# Nanobody substitutions at the surface of a STAS/SEC14 domain

The surface covered by this nanobody had two neighbouring parts. One was the face of a helix, where hydrophobic side chains lay among polar ones. The other was a strand and loop near the N-terminus, offering backbone groups and a mix of charged and uncharged side chains. Both belonged to a STAS/SEC14 domain-containing protein from Cyanophyceae.

Target sequence: MIRLLSMDANNVIGVLIKGNVNPKDFELVTNFIRGVEENYEFLRIYVEIEGIEGFSLETIIKEFEFTLSQFHRFEKEAIVIDTKLIESLENMKDLLVAGVKVKCFPFEDRCQARCWILS

Starting nanobody: QWQLVESGGGLVQAGGSLRLSCTASGFIFSKYFAAWYRQTAGNEREWVAFILTNGFAAYAKSVKGRFTISRDNAKNTVYLQMNSLKPEDTAVYYCATFPDDSDDDDDDHWGQGTPVTVSS

Predicted starting complex, target first:
């Protein structure tokens, strides 16, 4: 399941990924990015990933980052995920969009992630 | 029990205007994103416009500059002002609302649709 999240800046795309996803779920994110990209030279991504098992993480990251790679205007990405999965995510650095500053946060630090993505 | 009720559709000449309304009940509308989608026969629904809870709007390229989405949280209503209508805008238009809370298990809400026909 994929949903948009409200952010305090309109050049920041907030996304919740929860549980299982299918390719059609990403259309919500791509449609919104296409709707805002003309308004800003650079965009930022804030994503919360919830309710997934570690063995599914690589597939989800691969699909999400591939979706983002179709747009050349991202400068920062904050990834909020279960503490247990942060090390696994850091081992997937090759899947992250090149040229984007990426930082991972545990759910306990969501407020810090929201502040960081605005900075 | 939640509801989304669309109105304002109909037949209009090319170059004309219509205003669609969608009124929500049975949930806290101000906590939801709102959107308009449209569907032609034999095709998948296509996104038309989003409006965030803070009023920020985004549009599909095919309607940008011609359509305006707006919301009135006091009336639990989202609007689509459609100007400079073209025959290719002919479709059934659907109102939708999406939760914007990461801890919310509520489903997306969809209206039944309102038909719009743009004649040449």

Every structure here was computed, and every verdict reflects a predicted interface score, not a measured affinity. Each mutant was made from the best design so far, called the reference, and compared with it. Residues are numbered sequentially along each chain, without an antibody numbering scheme.

1. N to S at position 54 in CDR2, with D to R at position 100 in CDR3, made the modelled interaction far weaker. Binder N54 had only grazed target M7 and N10, while D100 had hydrogen-bonded to target S6. The mutant could not be placed reliably. A positive charge may have been unwelcome near target R3, but the two substitutions were not tested separately.

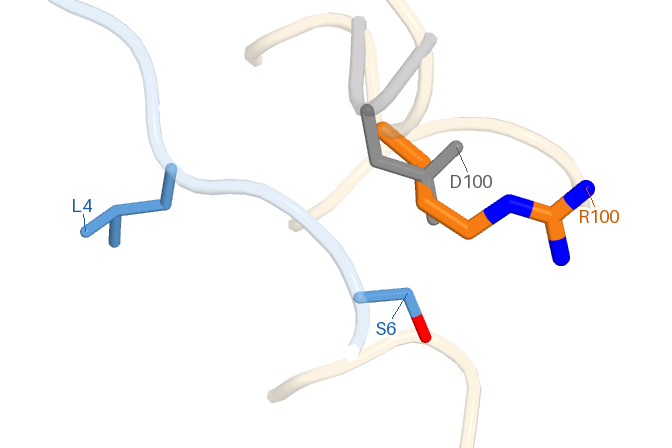
D to R at position 100, with the old side chain in gray, the new one in orange and target L4 and S6 in blue. The close-ups each come from a single predicted structure, whose polar contacts are dashed; some don't hold up in repeat predictions, and the text doesn't count them.

2. The mutant with D to K at position 100 and D to I at position 108 was far inferior by the score. The aspartates had supplied a hydrogen bond to target S6 and a salt bridge to target R3, respectively, and no dependable pose emerged without them. Making CDR3 so much less acidic may have hurt its fit beside that arginine.

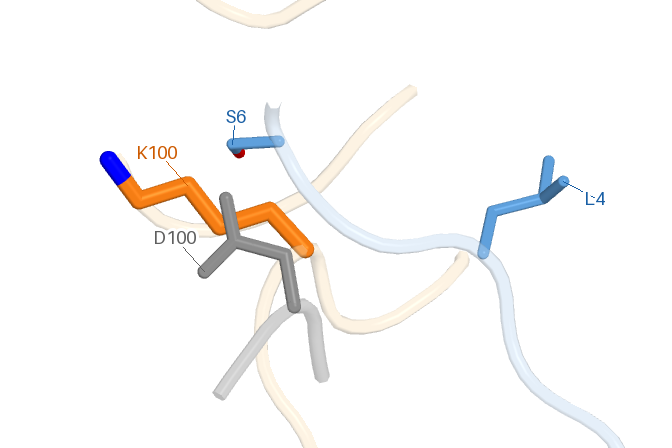
D to K at position 100, beside target L4 and S6.

3. Changing D to N at position 104 and D to L at position 107 left the score about level. Binder residue 104 kept its backbone hydrogen bond to target R3, and residue 107 still only brushed that arginine. Neither acidic side chain appeared essential. The starting design remained the reference.

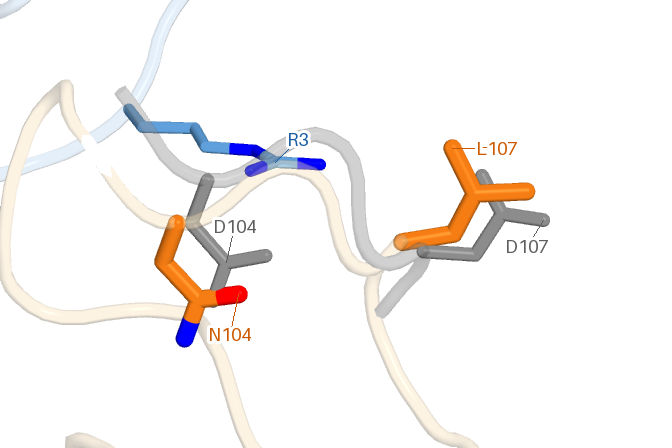
D to N at position 104 and D to L at position 107, with target R3.

4. With P to Y at position 99 and S to Y at position 102, the modelled interaction got much weaker. Binder P99 had rested against target R3, while S102 had touched target L16 and hydrogen-bonded to E48 and R110. The mutant had no trustworthy pose. Large rings may have crowded these sites, or losing proline may have changed the shape of CDR3.

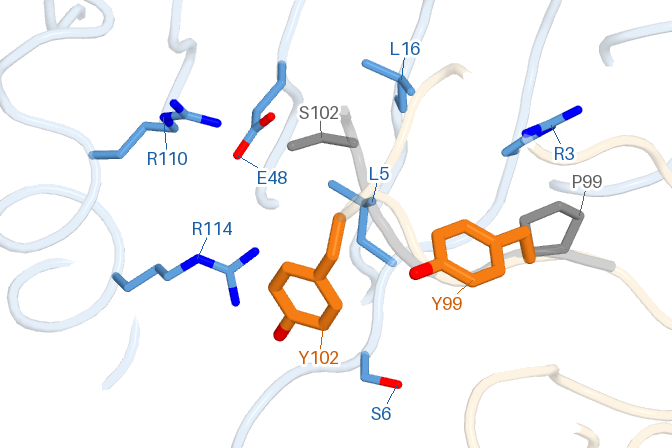
P to Y at position 99 and S to Y at position 102, laid onto the reference pose near target R3, L16, E48 and R110.

5. D to Q at position 100, together with D to N at position 105, was superior by the score and gave a new reference. Binder Q100 kept the hydrogen bond to target S6, whereas N105 gave up the salt bridge to target K18. Nearby, binder D101 gained a backbone-to-backbone hydrogen bond with target L4 and packing against L5, although some CDR2 contacts were lost. CDR3 seemed to have settled more closely along the target strand.

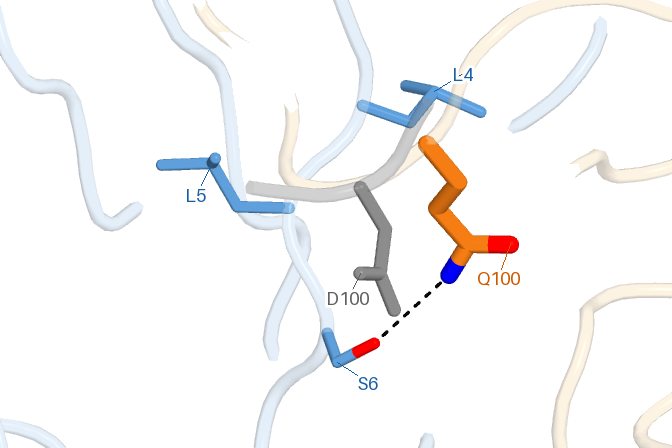
D to Q at position 100, with target L4, L5 and S6.

6. Substituting D to I at position 101 greatly weakened the modelled interaction. The aspartate had paired with the backbone of target L4, lain against L5 and S6, and hydrogen-bonded to both the backbone and side chain of S6. Isoleucine made no lasting contact, and binder D106 lost its backbone bond to target R3. A branched hydrocarbon apparently could not stand in for a compact hydrogen-bond acceptor.

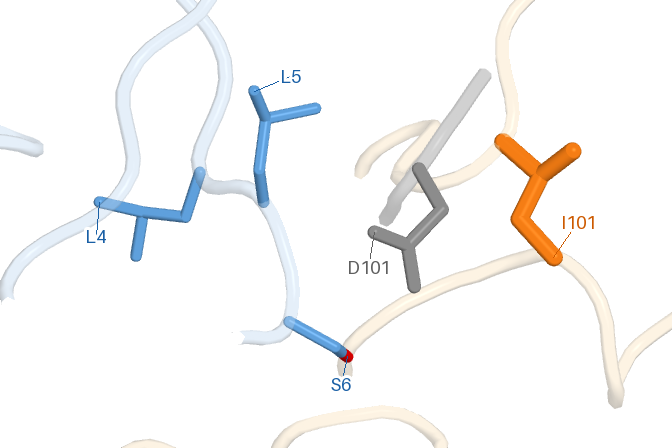
D to I at position 101, with target L4, L5 and S6.

7. N to D at position 105 made no appreciable difference to the score and was not kept. Neither residue held a steady contact with the target, so restoring the charge did not restore the salt bridge to target K18. Because this mutant differed from the start only by Q100, it pointed to glutamine as the source of the gain in mutant 5.

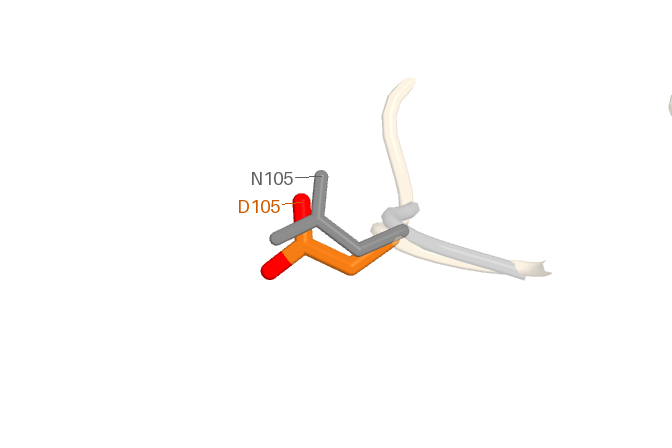
N to D at position 105, with no target residue close enough to draw.

8. After Y to T at position 59, the modelled interaction was essentially unchanged, and the reference stayed. Both side chains only skimmed target G35, which suggested that the ring at this CDR2 position contributed little to the interface.

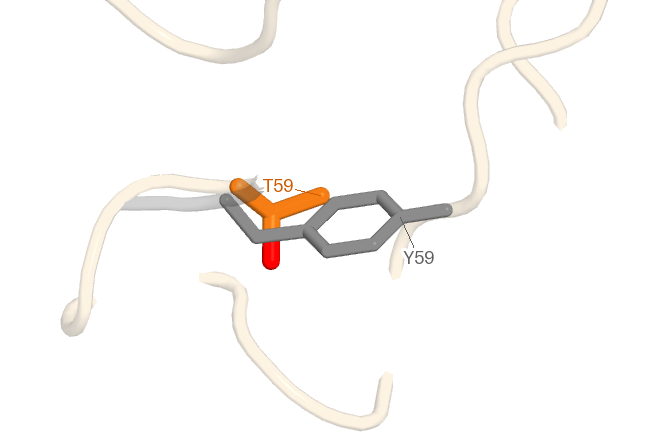
Y to T at position 59, with no target residue near enough to show.

9. P to D at position 99 was far inferior by the score. Proline's packing against target R3 gave way to a backbone hydrogen bond. Binder D101 lost its bonds to the backbones of target L4 and S6 and its packing on L5, and extra packing by binder F50 did not compensate. The rigid proline had probably helped hold D101 in place.

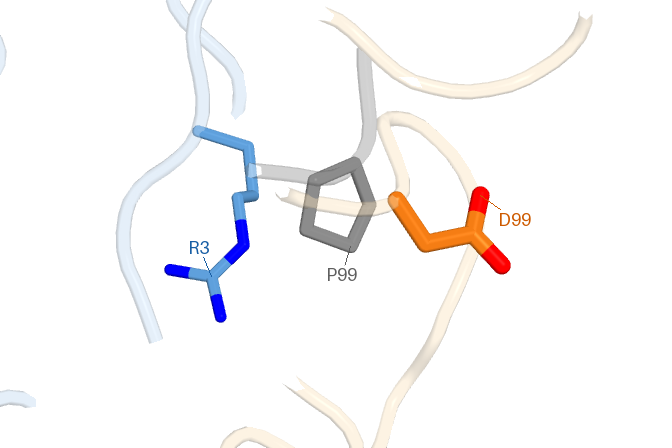
P to D at position 99, next to target R3.

10. The modelled interaction became much weaker with D to Q at position 101. Glutamine retained none of the aspartate's steady contacts with target L4, L5 and S6, and binder F98 came away from target L28. Polarity alone was evidently insufficient, and the site seemed to favor aspartate's shorter reach, its charge, or both.

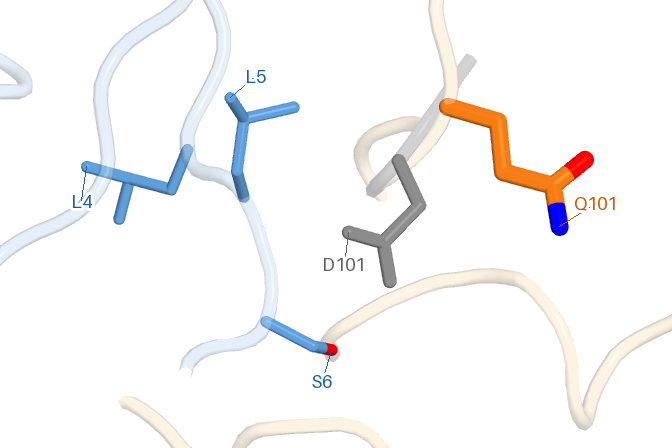
D to Q at position 101, with target L4, L5 and S6.

11. Combining D to G at position 101 with D to Y at position 103 gave a mutant inferior by the score. Binder G101 kept the backbone pairing with target L4 but lost the contacts with L5 and S6. The backbones of both new residues bonded to target R3, with residue 103 leaving target K18, while binder D106 and D108 lost their bonds to R3. The surviving L4 pairing may explain why the drop was smaller than with isoleucine or glutamine, though the second substitution clouded the comparison.

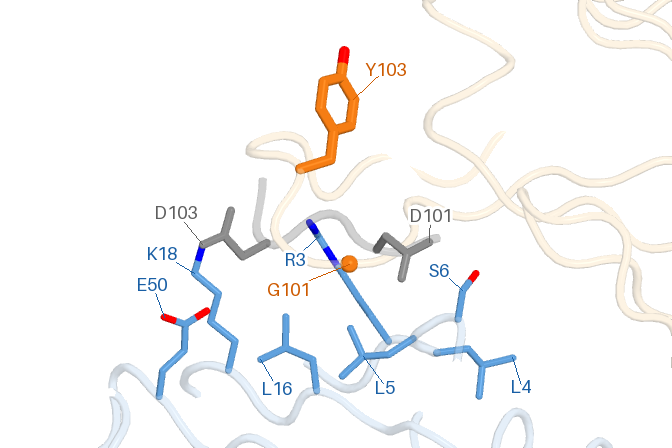
D to G at position 101 and D to Y at position 103, among target R3, L4, L5, S6, K18 and E50.

12. F to I at position 33, along with N to D at position 105, made the modelled interaction stronger, and both were carried forward. In CDR1, F33 had leaned on target L4 and L28, whereas I33 touched only L4. Binder F50 added packing against target N31, and D105 still had no steady partner. Since D105 alone had been neutral in mutant 7, isoleucine was the likely cause, perhaps because its smaller size let its neighbours settle against the helix.

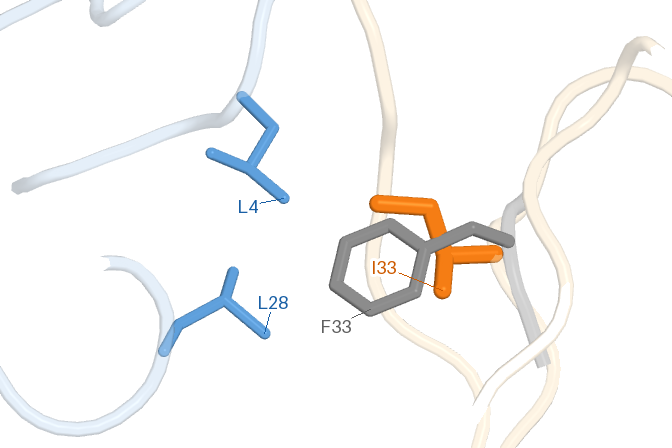
F to I at position 33, with target L4 and L28.

13. The mutant carrying L to E at position 52 was far inferior by the score. Leucine had sat against target F32, and with glutamate the complex could not be modelled with confidence. A carboxylate pressed against a hydrophobic ring gives up water without gaining a partner, a plausible cost here.

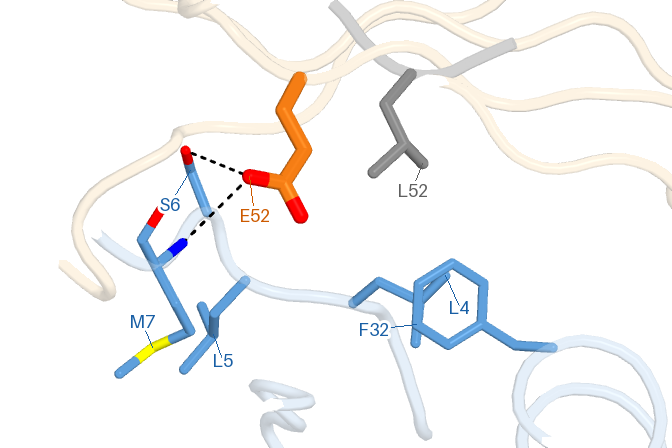
L to E at position 52, with target L4, L5, S6, M7 and F32.

14. F to K at position 56 and D to Y at position 101 together left the modelled interaction much weaker. Binder F56 had covered target N10, F32 and V36, while D101 had held target L4, L5 and S6. No reliable pose was found. Both parts of the interface had been altered, so either substitution could have been responsible.

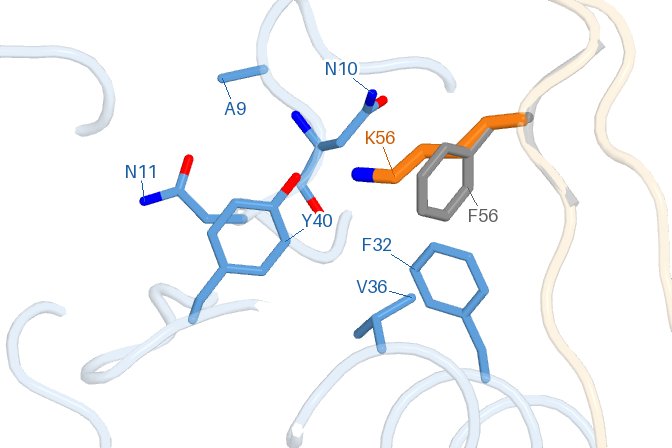
F to K at position 56, laid onto the reference pose near target N10, F32, V36 and Y40.

15. Pairing F to Q at position 56 with F to N at position 98 proved inferior by the score. Binder Q56 stayed against target N10 and hydrogen-bonded to its backbone, but no longer packed against F32 or V36. Binder N98 lost the contact that phenylalanine had made with target L28. The new polar bond seemed a poor exchange for hydrophobic packing, though the loss could not be assigned to one position.

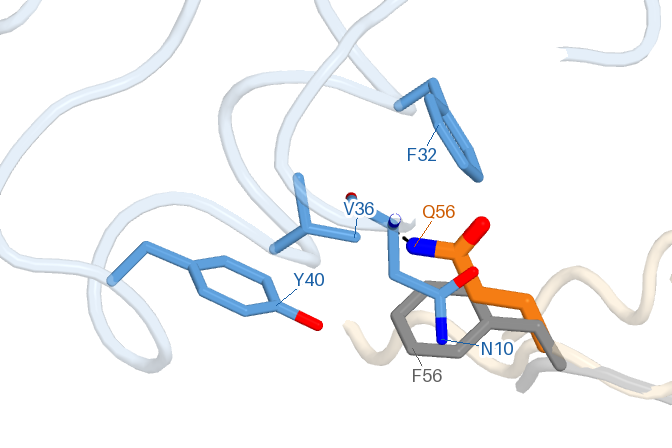
F to Q at position 56, with target N10, F32, V36 and Y40.

16. With F to I at position 56 and S to P at position 102, the modelled interaction weakened sharply. Binder I56 reached target N10 but not F32 or V36. P102 lay more closely against target R3 and L16 than serine had, yet binder D103 and D106 lost their backbone bonds to target K18 and R3. Reduced cover of the helix, a distorted CDR3, or both could have accounted for the result.

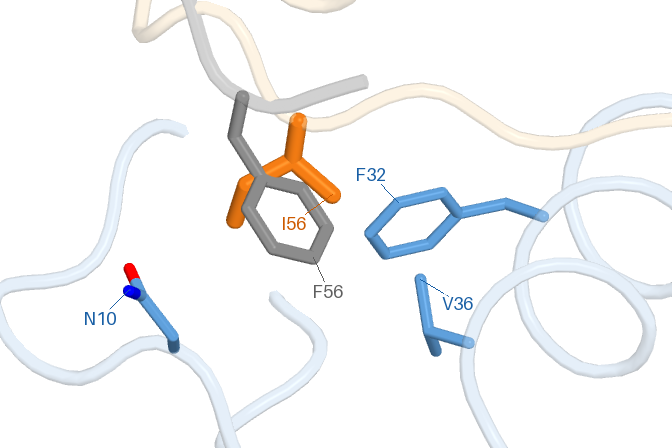
F to I at position 56, with target N10, F32 and V36.

17. A to V at position 58 was superior by the score, and this mutant became the reference. Alanine had touched only target G35, while valine also reached F32 and V36. Glycine leaves a hollow on a helix face, which the added methyl groups probably helped fill. Binder K61 and K64 made new contacts with target E38, although the salt bridges from K64 to E38 and from binder D108 to target R3 disappeared.

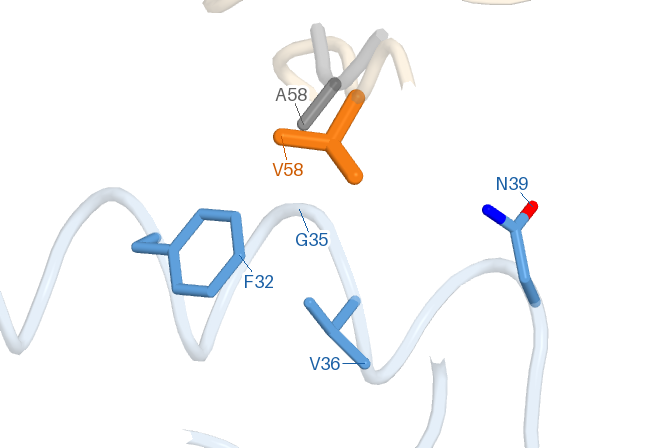
A to V at position 58, with target F32, G35, V36 and N39.

18. F to Y at position 50 left the modelled interaction about as strong as before and was not adopted. Tyrosine preserved the packing against target L28, N31 and F32 and added a hydrogen bond to N31. Any benefit may have been offset as binder W47 lost its packing on target G35, and binder K61 on target E38.

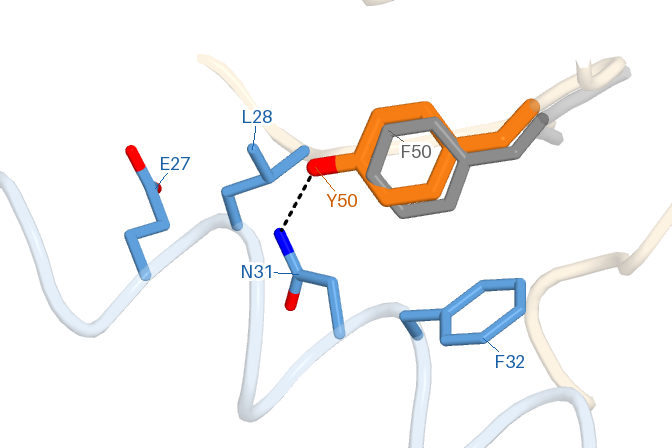
F to Y at position 50, with target E27, L28, N31 and F32.

The best design overall was mutant 17, which was far superior to the start by the score and had a confidently predicted interface. It carried F to I at position 33, A to V at position 58 and D to Q at position 100, with position 105 back at its original aspartate.

Final nanobody: QWQLVESGGGLVQAGGSLRLSCTASGFIFSKYIAAWYRQTAGNEREWVAFILTNGFAVYAKSVKGRFTISRDNAKNTVYLQMNSLKPEDTAVYYCATFPQDSDDDDDDHWGQGTPVTVSS

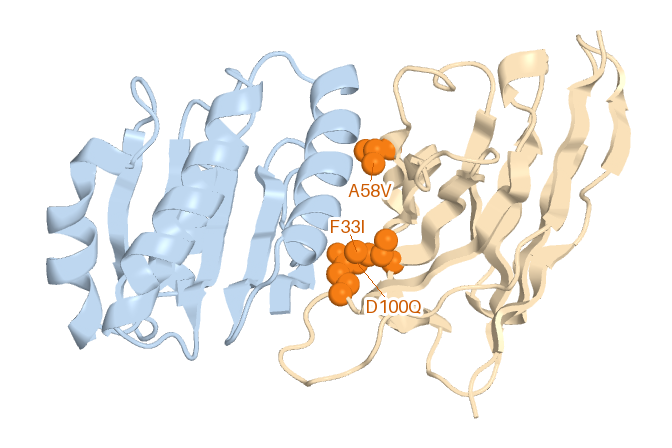
The whole final complex, with the target in pale blue, the binder in pale orange and the side chains that differ from the start as orange spheres.

On the target helix, the predictions favored well-fitted hydrophobic cover. Binder W47, F50, L52, F56, V58 and F98 spread over target L28, N31, F32, G35 and V36. Size mattered in both directions: valine was preferred to alanine at position 58, but isoleucine to phenylalanine at position 33, beside target L4. Position 50 accepted either phenylalanine or tyrosine.

Along the target's R3 to S6 stretch, the predictions favored a precisely shaped polar loop, with proline at binder position 99, neutral glutamine at 100 and, above all, aspartate at 101. The side chains at 59, 104, 105 and 107 tolerated the changes tried, and several salt bridges appeared dispensable. The predictions argued against glutamate at 52 and against replacing P99 or D101. Less directly, since the evidence came from paired substitutions, they also argued against a positive charge at 100 and against removing the aromatic ring at 56.